Target, a TauD/TfdA family dioxygenase from Actinomycetes: MRTPGRKPTSRLSFHQYDDAVFREMLDRNGYVYMDDVPEGFGHVEFFEAFGELLPQYAGEQIWSVKAEARFEDMYHSLNTRPLMPHTECYEFPGAAPRYLGLWCLVPAEDGGGQTTLADFRPFLDELTPDEFRLLTQKQYEFISADGVRSMDLGRTAVHPMYEERADAPPILRFSYNCVEHQDDPFLLDIRERMVKFFEQNHVAVDIQRNALLLWNNHRMLHARTGYTDARRHLRRVWIADPA

Starting design, a 65-residue minibinder: MDEEIDKELKDIVEKIKDNKVALGLLIEAFKDADLSADLSEEEKKEITKLIIKHVQELQEKMKAQ

Predicted complex (target, then binder):
Amino acid sequence: MRTPGRKPTSRLSFHQYDDAVFREMLDRNGYVYMDDVPEGFGHVEFFEAFGELLPQYAGEQIWSVKAEARFEDMYHSLNTRPLMPHTECYEFPGAAPRYLGLWCLVPAEDGGGQTTLADFRPFLDELTPDEFRLLTQKQYEFISADGVRSMDLGRTAVHPMYEERADAPPILRFSYNCVEHQDDPFLLDIRERMVKFFEQNHVAVDIQRNALLLWNNHRMLHARTGYTDARRHLRRVWIADPA
Amino acid sequence: MDEEIDKELKDIVEKIKDNKVALGLLIEAFKDADLSADLSEEEKKEITKLIIKHVQELQEKMKAQ
């Protein structure tokens, strides 16, 4: 990501924490960054109040986002590059996790590795009615990353990019390389516009020690800035869409 | 080359499928490579080789314990 993100406006100090305030901010803004979180705070219990924790790729409900020092050359090659904007679990056959939660055990010393977020909903105002119809109606085959598929661990699922639901909020599914056979003119155009939209509109959250971030994965595009500090260590949870 | 890498990846998965940590590291590394900005095909191949090397090293150390 070459454009610096704005400071997050949906920020709440734990000293002023109230559950109703937190939930109102989450609903209004799509995410909440909470800092001033005390040592010994029960992060997992806190996140469980928003829904059931889902098993992640290896079956673990809590994943350590950490560079292993013994694999420094691999992590340097990956972590110094920013990620492109995406949503999580677009290749899952059912609903993707409604929320992602992160909290920080060790921040990067240089302030790198920021979580970047943009609310997708204002992007809808840029669409013609025909473009909105395609976004909500055209079916795409979402696929796992090439290496994961090469290992026969991949998933594939057929969804529109913006799934409208009768009795629930819509689900956004996106990554730049998220579909098999990317020769579709609409897909090729819209993915460039979504990346540009993200670059122009994202906030950047430098999650401080013990601080936490929670966001609506059905609504927010997210990414991560590059970093070099191998000691950076966050924890991640996936929170289920309510039944 | 892609065919040789595919065979090597399948071989590694057979060896580590009961190791949740190694499996998770491999999956997350490939996700990050796919999501990385400005990554050339040559760079993807080099990163894939590094991923394979490090997962094999992790497996060997766990067998030694």

The site spans a target stretch from R70 to H86, a second from A145 to L153, and nearby aromatics and arginines, including Y57, W63, R224 and R236. Binder helix 1 lies against the second stretch, helix 3 and the loop before it follow the first, and helix 2 reaches both. All structures and binding effects here come from computation rather than experiment. Each candidate is built on the best design so far, called the parent.

The first candidate, D38->K, is predicted to render the binder less sticky toward the target. Either side chain at this loop position only grazes target R81, but neighboring binder A37 stops packing against target P82. A positive charge near an arginine may be unwelcome, though the contacts are too sparse to establish that.

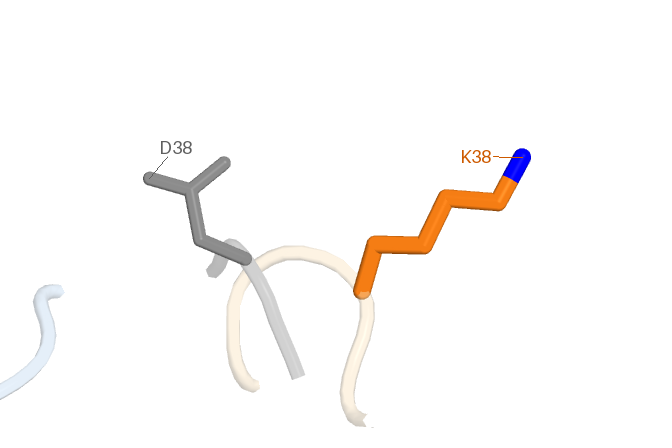
D38->K, with the old side chain gray and the new one orange; target residues, blue in close-ups, are too distant to appear here. In every panel, a dashed line is a polar contact in that particular model; the text follows the consensus of the predictions, so the two can differ.

With L9->F/E28->D/K31->L/L50->I, modelled binding drops sharply. In the parent, helix 2 residues E28 and K31 both lie against target Y57 and form salt bridges to target R236 and E88, respectively. Binder L9 touches target M151, and binder L50 meets target D73 and M74. The variant has no reliable placement, so its contacts are unknown. One possibility is that the shorter aspartate cannot reach R236.

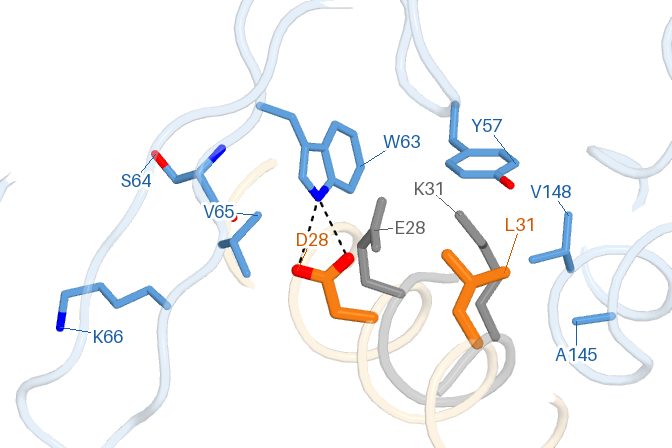
K31->L and E28->D, with target residues including Y57, W63, A145 and V148.

There is reason to expect that H54->S makes binding stronger. On helix 3, the histidine rests against target F71 and M74 and hydrogen-bonds to target D73. Serine gives up that bond but keeps both packing partners. Elsewhere, binder L35 gains target L83, while binder A37 loses its packing on target P82. Perhaps the smaller side chain lets the helix settle more comfortably. This candidate becomes the parent.

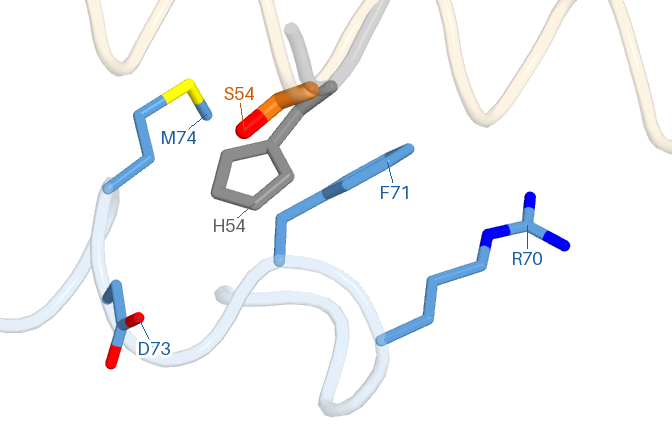
H54->S beside target R70, F71, D73 and M74.

For L9->Y/S54->E/E57->Q/L58->K, predicted affinity is lower than the parent's. Binder Y9 adds target G147 and S150 to its M151 contact, binder K58 reaches target R70 as well as F71, and binder Q57 has no lasting partner. Binder E54 hydrogen-bonds to the target backbone at D73 and M74, but puts its carboxylate near that of D73. That repulsion could outweigh the added contacts, although no edit is isolated.

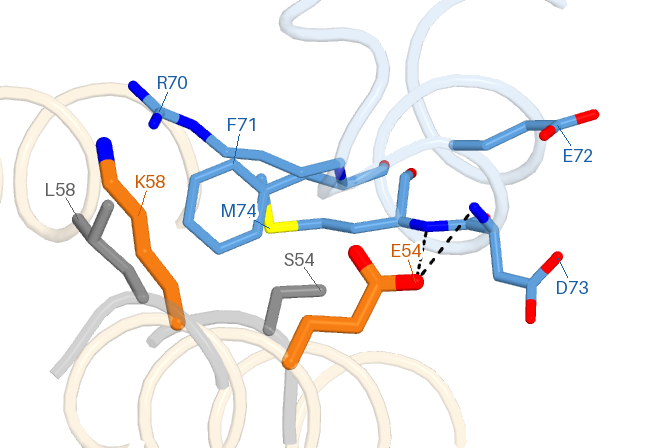
S54->E and L58->K against target R70 through M74.

K10->E/E28->V/A33->V/E43->Y leaves the binder far less sticky in the prediction, with no dependable bound arrangement. Binder K10 and A33 only brush the target in the parent, whereas E28 and E43 pair with target R236 and R81. Neither valine nor tyrosine can supply those salt bridges, which is a plausible source of the loss.

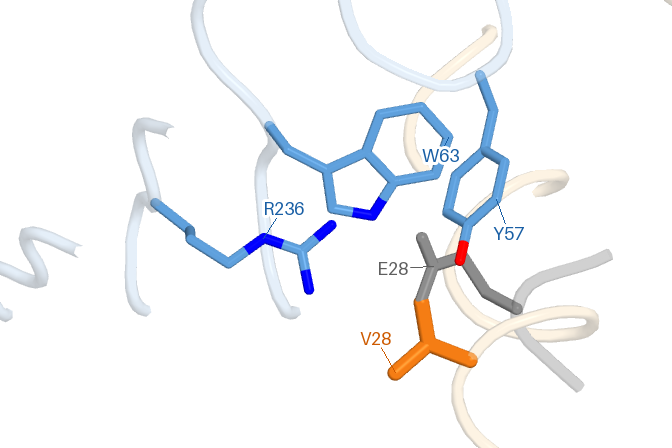
E28->V with target Y57, W63 and R236.

Next is K20->P, and binding holds steady, per the model. The lysine, early in helix 2, hardly reaches target A58, while proline sits against it. Proline is often tolerated near the start of a helix, which may apply here. The edit is not carried forward.

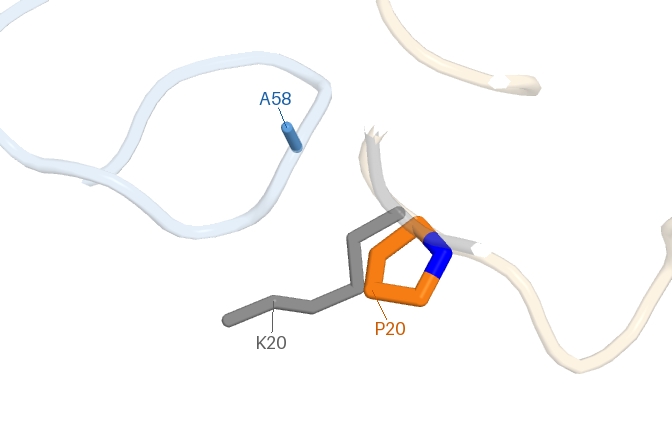
K20->P next to target A58.

L25->Y/L26->W/F30->V/L50->I is expected to weaken binding. On helix 2, position 25 trades target W63 for E68, W26 keeps target M151 and adds a hydrogen bond to the target G147 backbone, and V30 keeps G147 but loses M151. Binder I50 retains the leucine's partners. Some contacts appear elsewhere, but binder D6, L9 and E28 lose their links to target S150, M151 and Y57, respectively. Redistributing bulk along helix 2 may disturb the seating of helix 1 too.

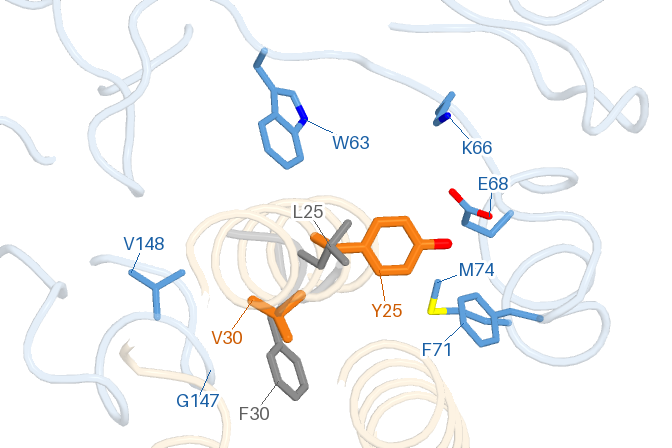
L25->Y and F30->V, with target residues including W63, E68, G147 and V148.

The L35->Q variant's computed affinity falls below the parent's. At the end of helix 2, leucine nestles against target L83 and H86 and makes a backbone-to-backbone hydrogen bond with target M84. Glutamine keeps the H86 and M84 contacts and bonds to target Y90, but loses L83. Binder D34 also gains a hydrogen bond to the target D146 backbone, with the two acids now close. The new polar bonds apparently do not repay the lost hydrophobic packing.

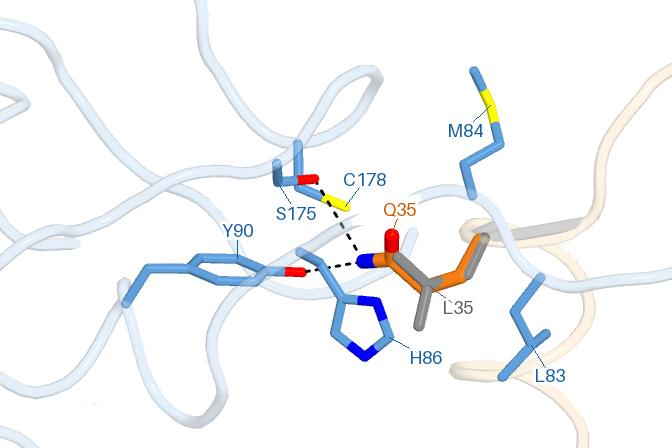
L35->Q among target L83, M84, H86, Y90, S175 and C178.

In the model, F30->M/K31->V/D32->E/D34->E renders the binder stickier. All four sit on helix 2. M30 keeps target G147 and M151, while V31 stays against target Y57 without the lysine's hydrogen bond or its salt bridge to target E88. Binder E32 turns a glancing contact with target R224 into a salt bridge. Binder E34 keeps target A145, adds C178 and hydrogen-bonds to the D146 backbone. Glutamate's extra reach is an attractive explanation, but the credit belongs to the set. It becomes the parent, in which binder L35 no longer packs against target L83.

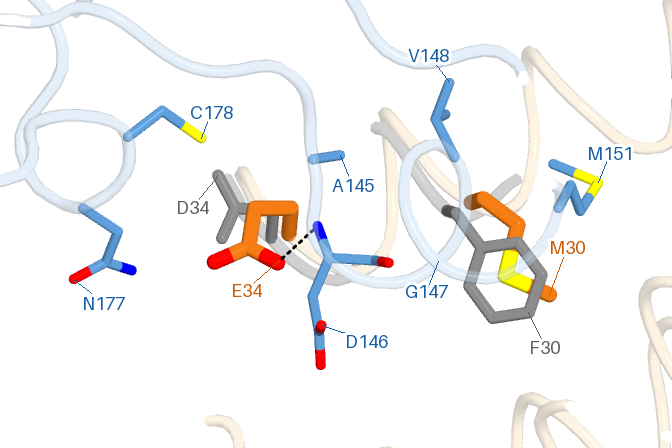
D34->E and F30->M, with target residues including A145, D146, G147, M151 and C178.

On trying K10->P/A33->V/E34->H/E57->D, predicted binding drops. Binder K10 packs against target S150 and forms a salt bridge with target D152; proline loses the bridge, scarcely meets S150 and may distort helix 1. Binder H34 touches target A145 and N177 but gives up C178 and the D146 backbone bond. Binder positions 33 and 57 stay marginal, so 10 and 34 are the likelier causes.

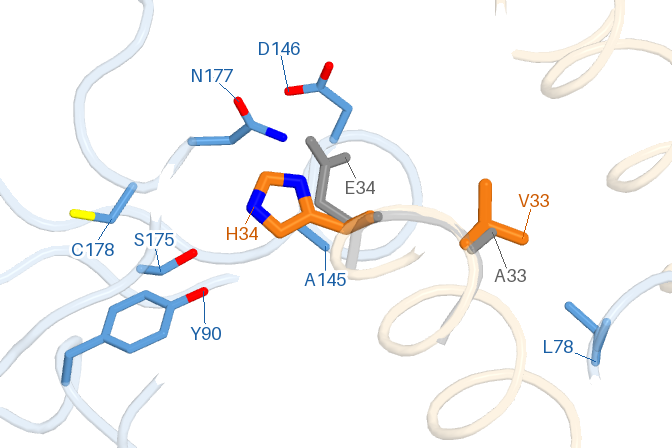
E34->H and A33->V, with target residues including L78, A145, D146, N177 and C178.

Made on the current parent, L35->Q is expected to leave binding neither stronger nor weaker. Glutamine preserves the backbone bond to target M84 and the packing on target H86, and adds a hydrogen bond to H86, while binder A37 loses M84. This parent's leucine already lacks the target L83 contact, which may be why the same edit now costs nothing evident. The parent keeps leucine.

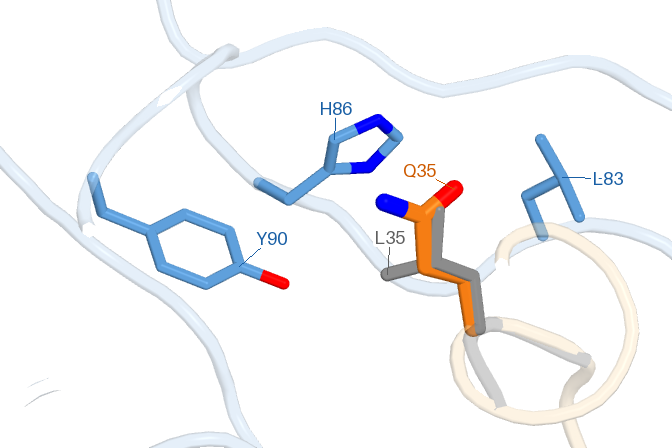
L35->Q with target L83, H86 and Y90.

Predicted affinity for V21->S/E34->P/L35->N/E43->D is far below the parent's. Binder S21 remains peripheral, and D43 still pairs with target R81. Binder P34 keeps its packing but swaps the bond to target D146 for one from its own backbone to target N177. Binder N35 holds the target M84 backbone but loses H86. Proline strain late in helix 2, together with thinner packing next door, could account for the large loss.

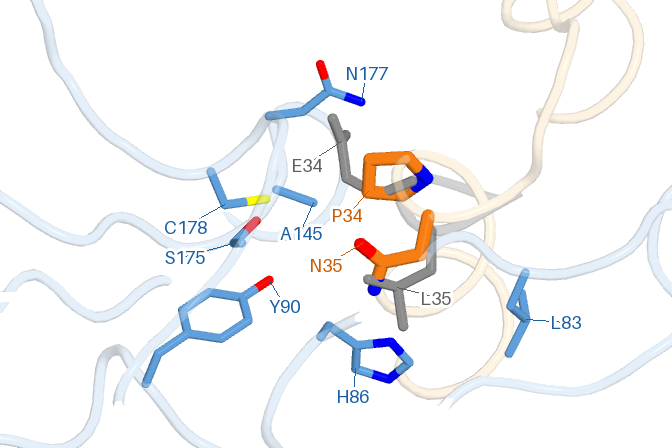
L35->N and E34->P, with target residues including H86, Y90, A145, N177 and C178.

E32->W/E34->P/E43->D/E57->L makes the modelled binder much less sticky, and no trustworthy pose emerges. The edits remove the binder carboxylates that engage target R224 and the D146 backbone, and shorten the one facing target R81. Binder E57 only skims target F71 in the parent. Putting a bulky ring and a proline in place of the helix 2 glutamates is a likely problem, though there are no new contacts to check.

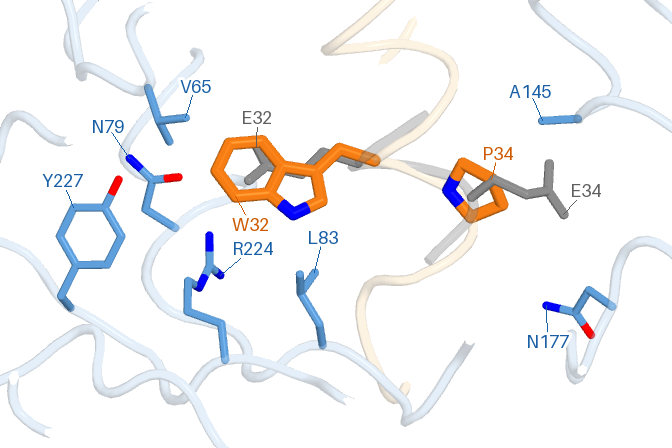
E32->W and E34->P, with target residues including N79, L83, A145, N177 and R224.

With D6->S/A37->E/D38->G/L39->P, binding rises, per the model. In the binder loop, E37 takes over the salt bridge to target R2 from D38 while preserving alanine's contacts with target P82 and M84. G38 loses a backbone hydrogen bond to target R81, and P39 leans on R81 as leucine does. On helix 1, S6 still hydrogen-bonds to target S150, now through the target's backbone. Glycine and proline may shape the loop to present E37, but the edits are not separated. All four are kept.

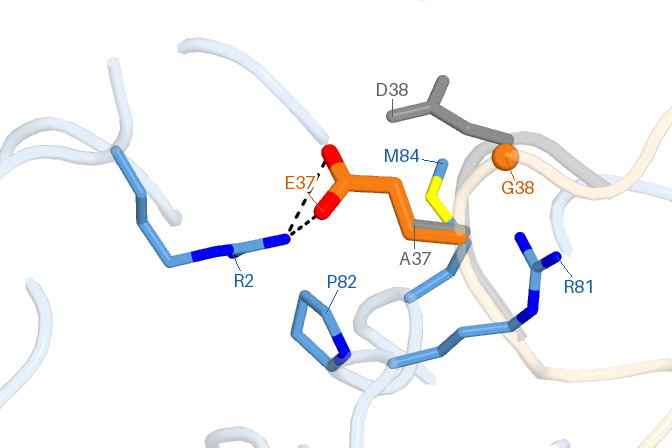
A37->E and D38->G near target R2, R81, P82 and M84.

There is reason to expect much weaker binding from K10->R/L25->V/E34->I/I47->M. The variant cannot be placed with confidence. In the parent, binder K10 pairs with target D152, binder L25 lightly touches the target's W63 and F71 patch, and binder I47 rests on target L78. Arginine keeps the charge, and the edits at 25 and 47 stay hydrophobic. Suspicion therefore falls on I34, whose side chain cannot bond to the target D146 backbone, but this is unproven.

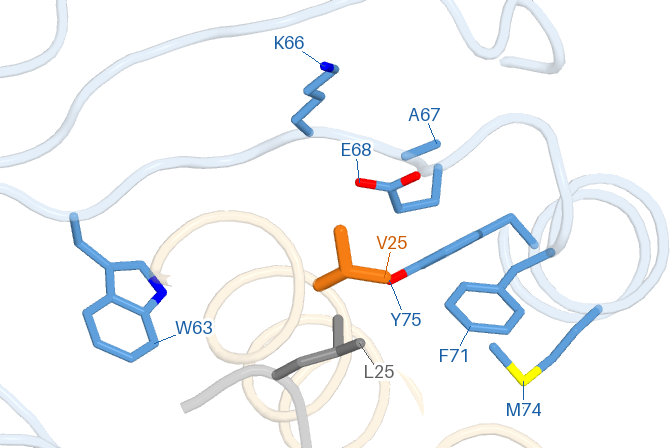
L25->V, with target residues including W63, F71, M74 and Y75.

The best design overall carries D6->S/F30->M/K31->V/D32->E/D34->E/A37->E/D38->G/L39->P/H54->S. It is predicted to bind far better than the start, with a confidently modelled interface.

Its sequence: MDEEISKELKDIVEKIKDNKVALGLLIEAMVEAELSEGPSEEEKKEITKLIIKSVQELQEKMKAQ

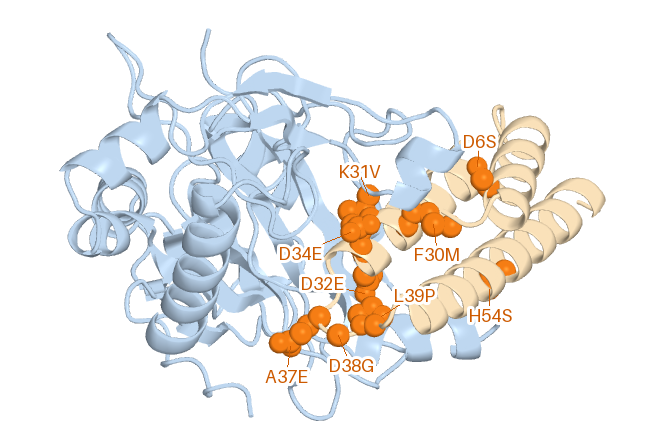
The final complex, with the target pale blue, the binder pale orange and the side chains that differ from the start as orange spheres.

The predictions favor a binder that offers glutamates to this target's arginines: E28 to R236, E32 to R224, E37 to R2 and E43 to R81. They also favor glutamate at binder 34, reaching the target D146 backbone, and lysine at binder 10, facing target D152. Every candidate that replaces E28, E34, E43 or K10 fares worse, though always with other edits present.

Between the charges, the models favor moderately sized hydrophobic side chains: binder 9, 13, 26 and 30 around target M151, binder 27 and 31 on target Y57, and binder 47, 50, 51 and 58 along target L78, M74 and F71. Binder 35 and 37 supply backbone bonds to target M84 and P82, with leucine the safer choice at 35. A small serine at binder 54 is the only predicted gain traced to a single edit. The results argue for avoiding an acid there beside target D73, lysine at binder 38, and proline at helical positions 10 and 34, although proline is tolerated at 20 and in the loop at 39.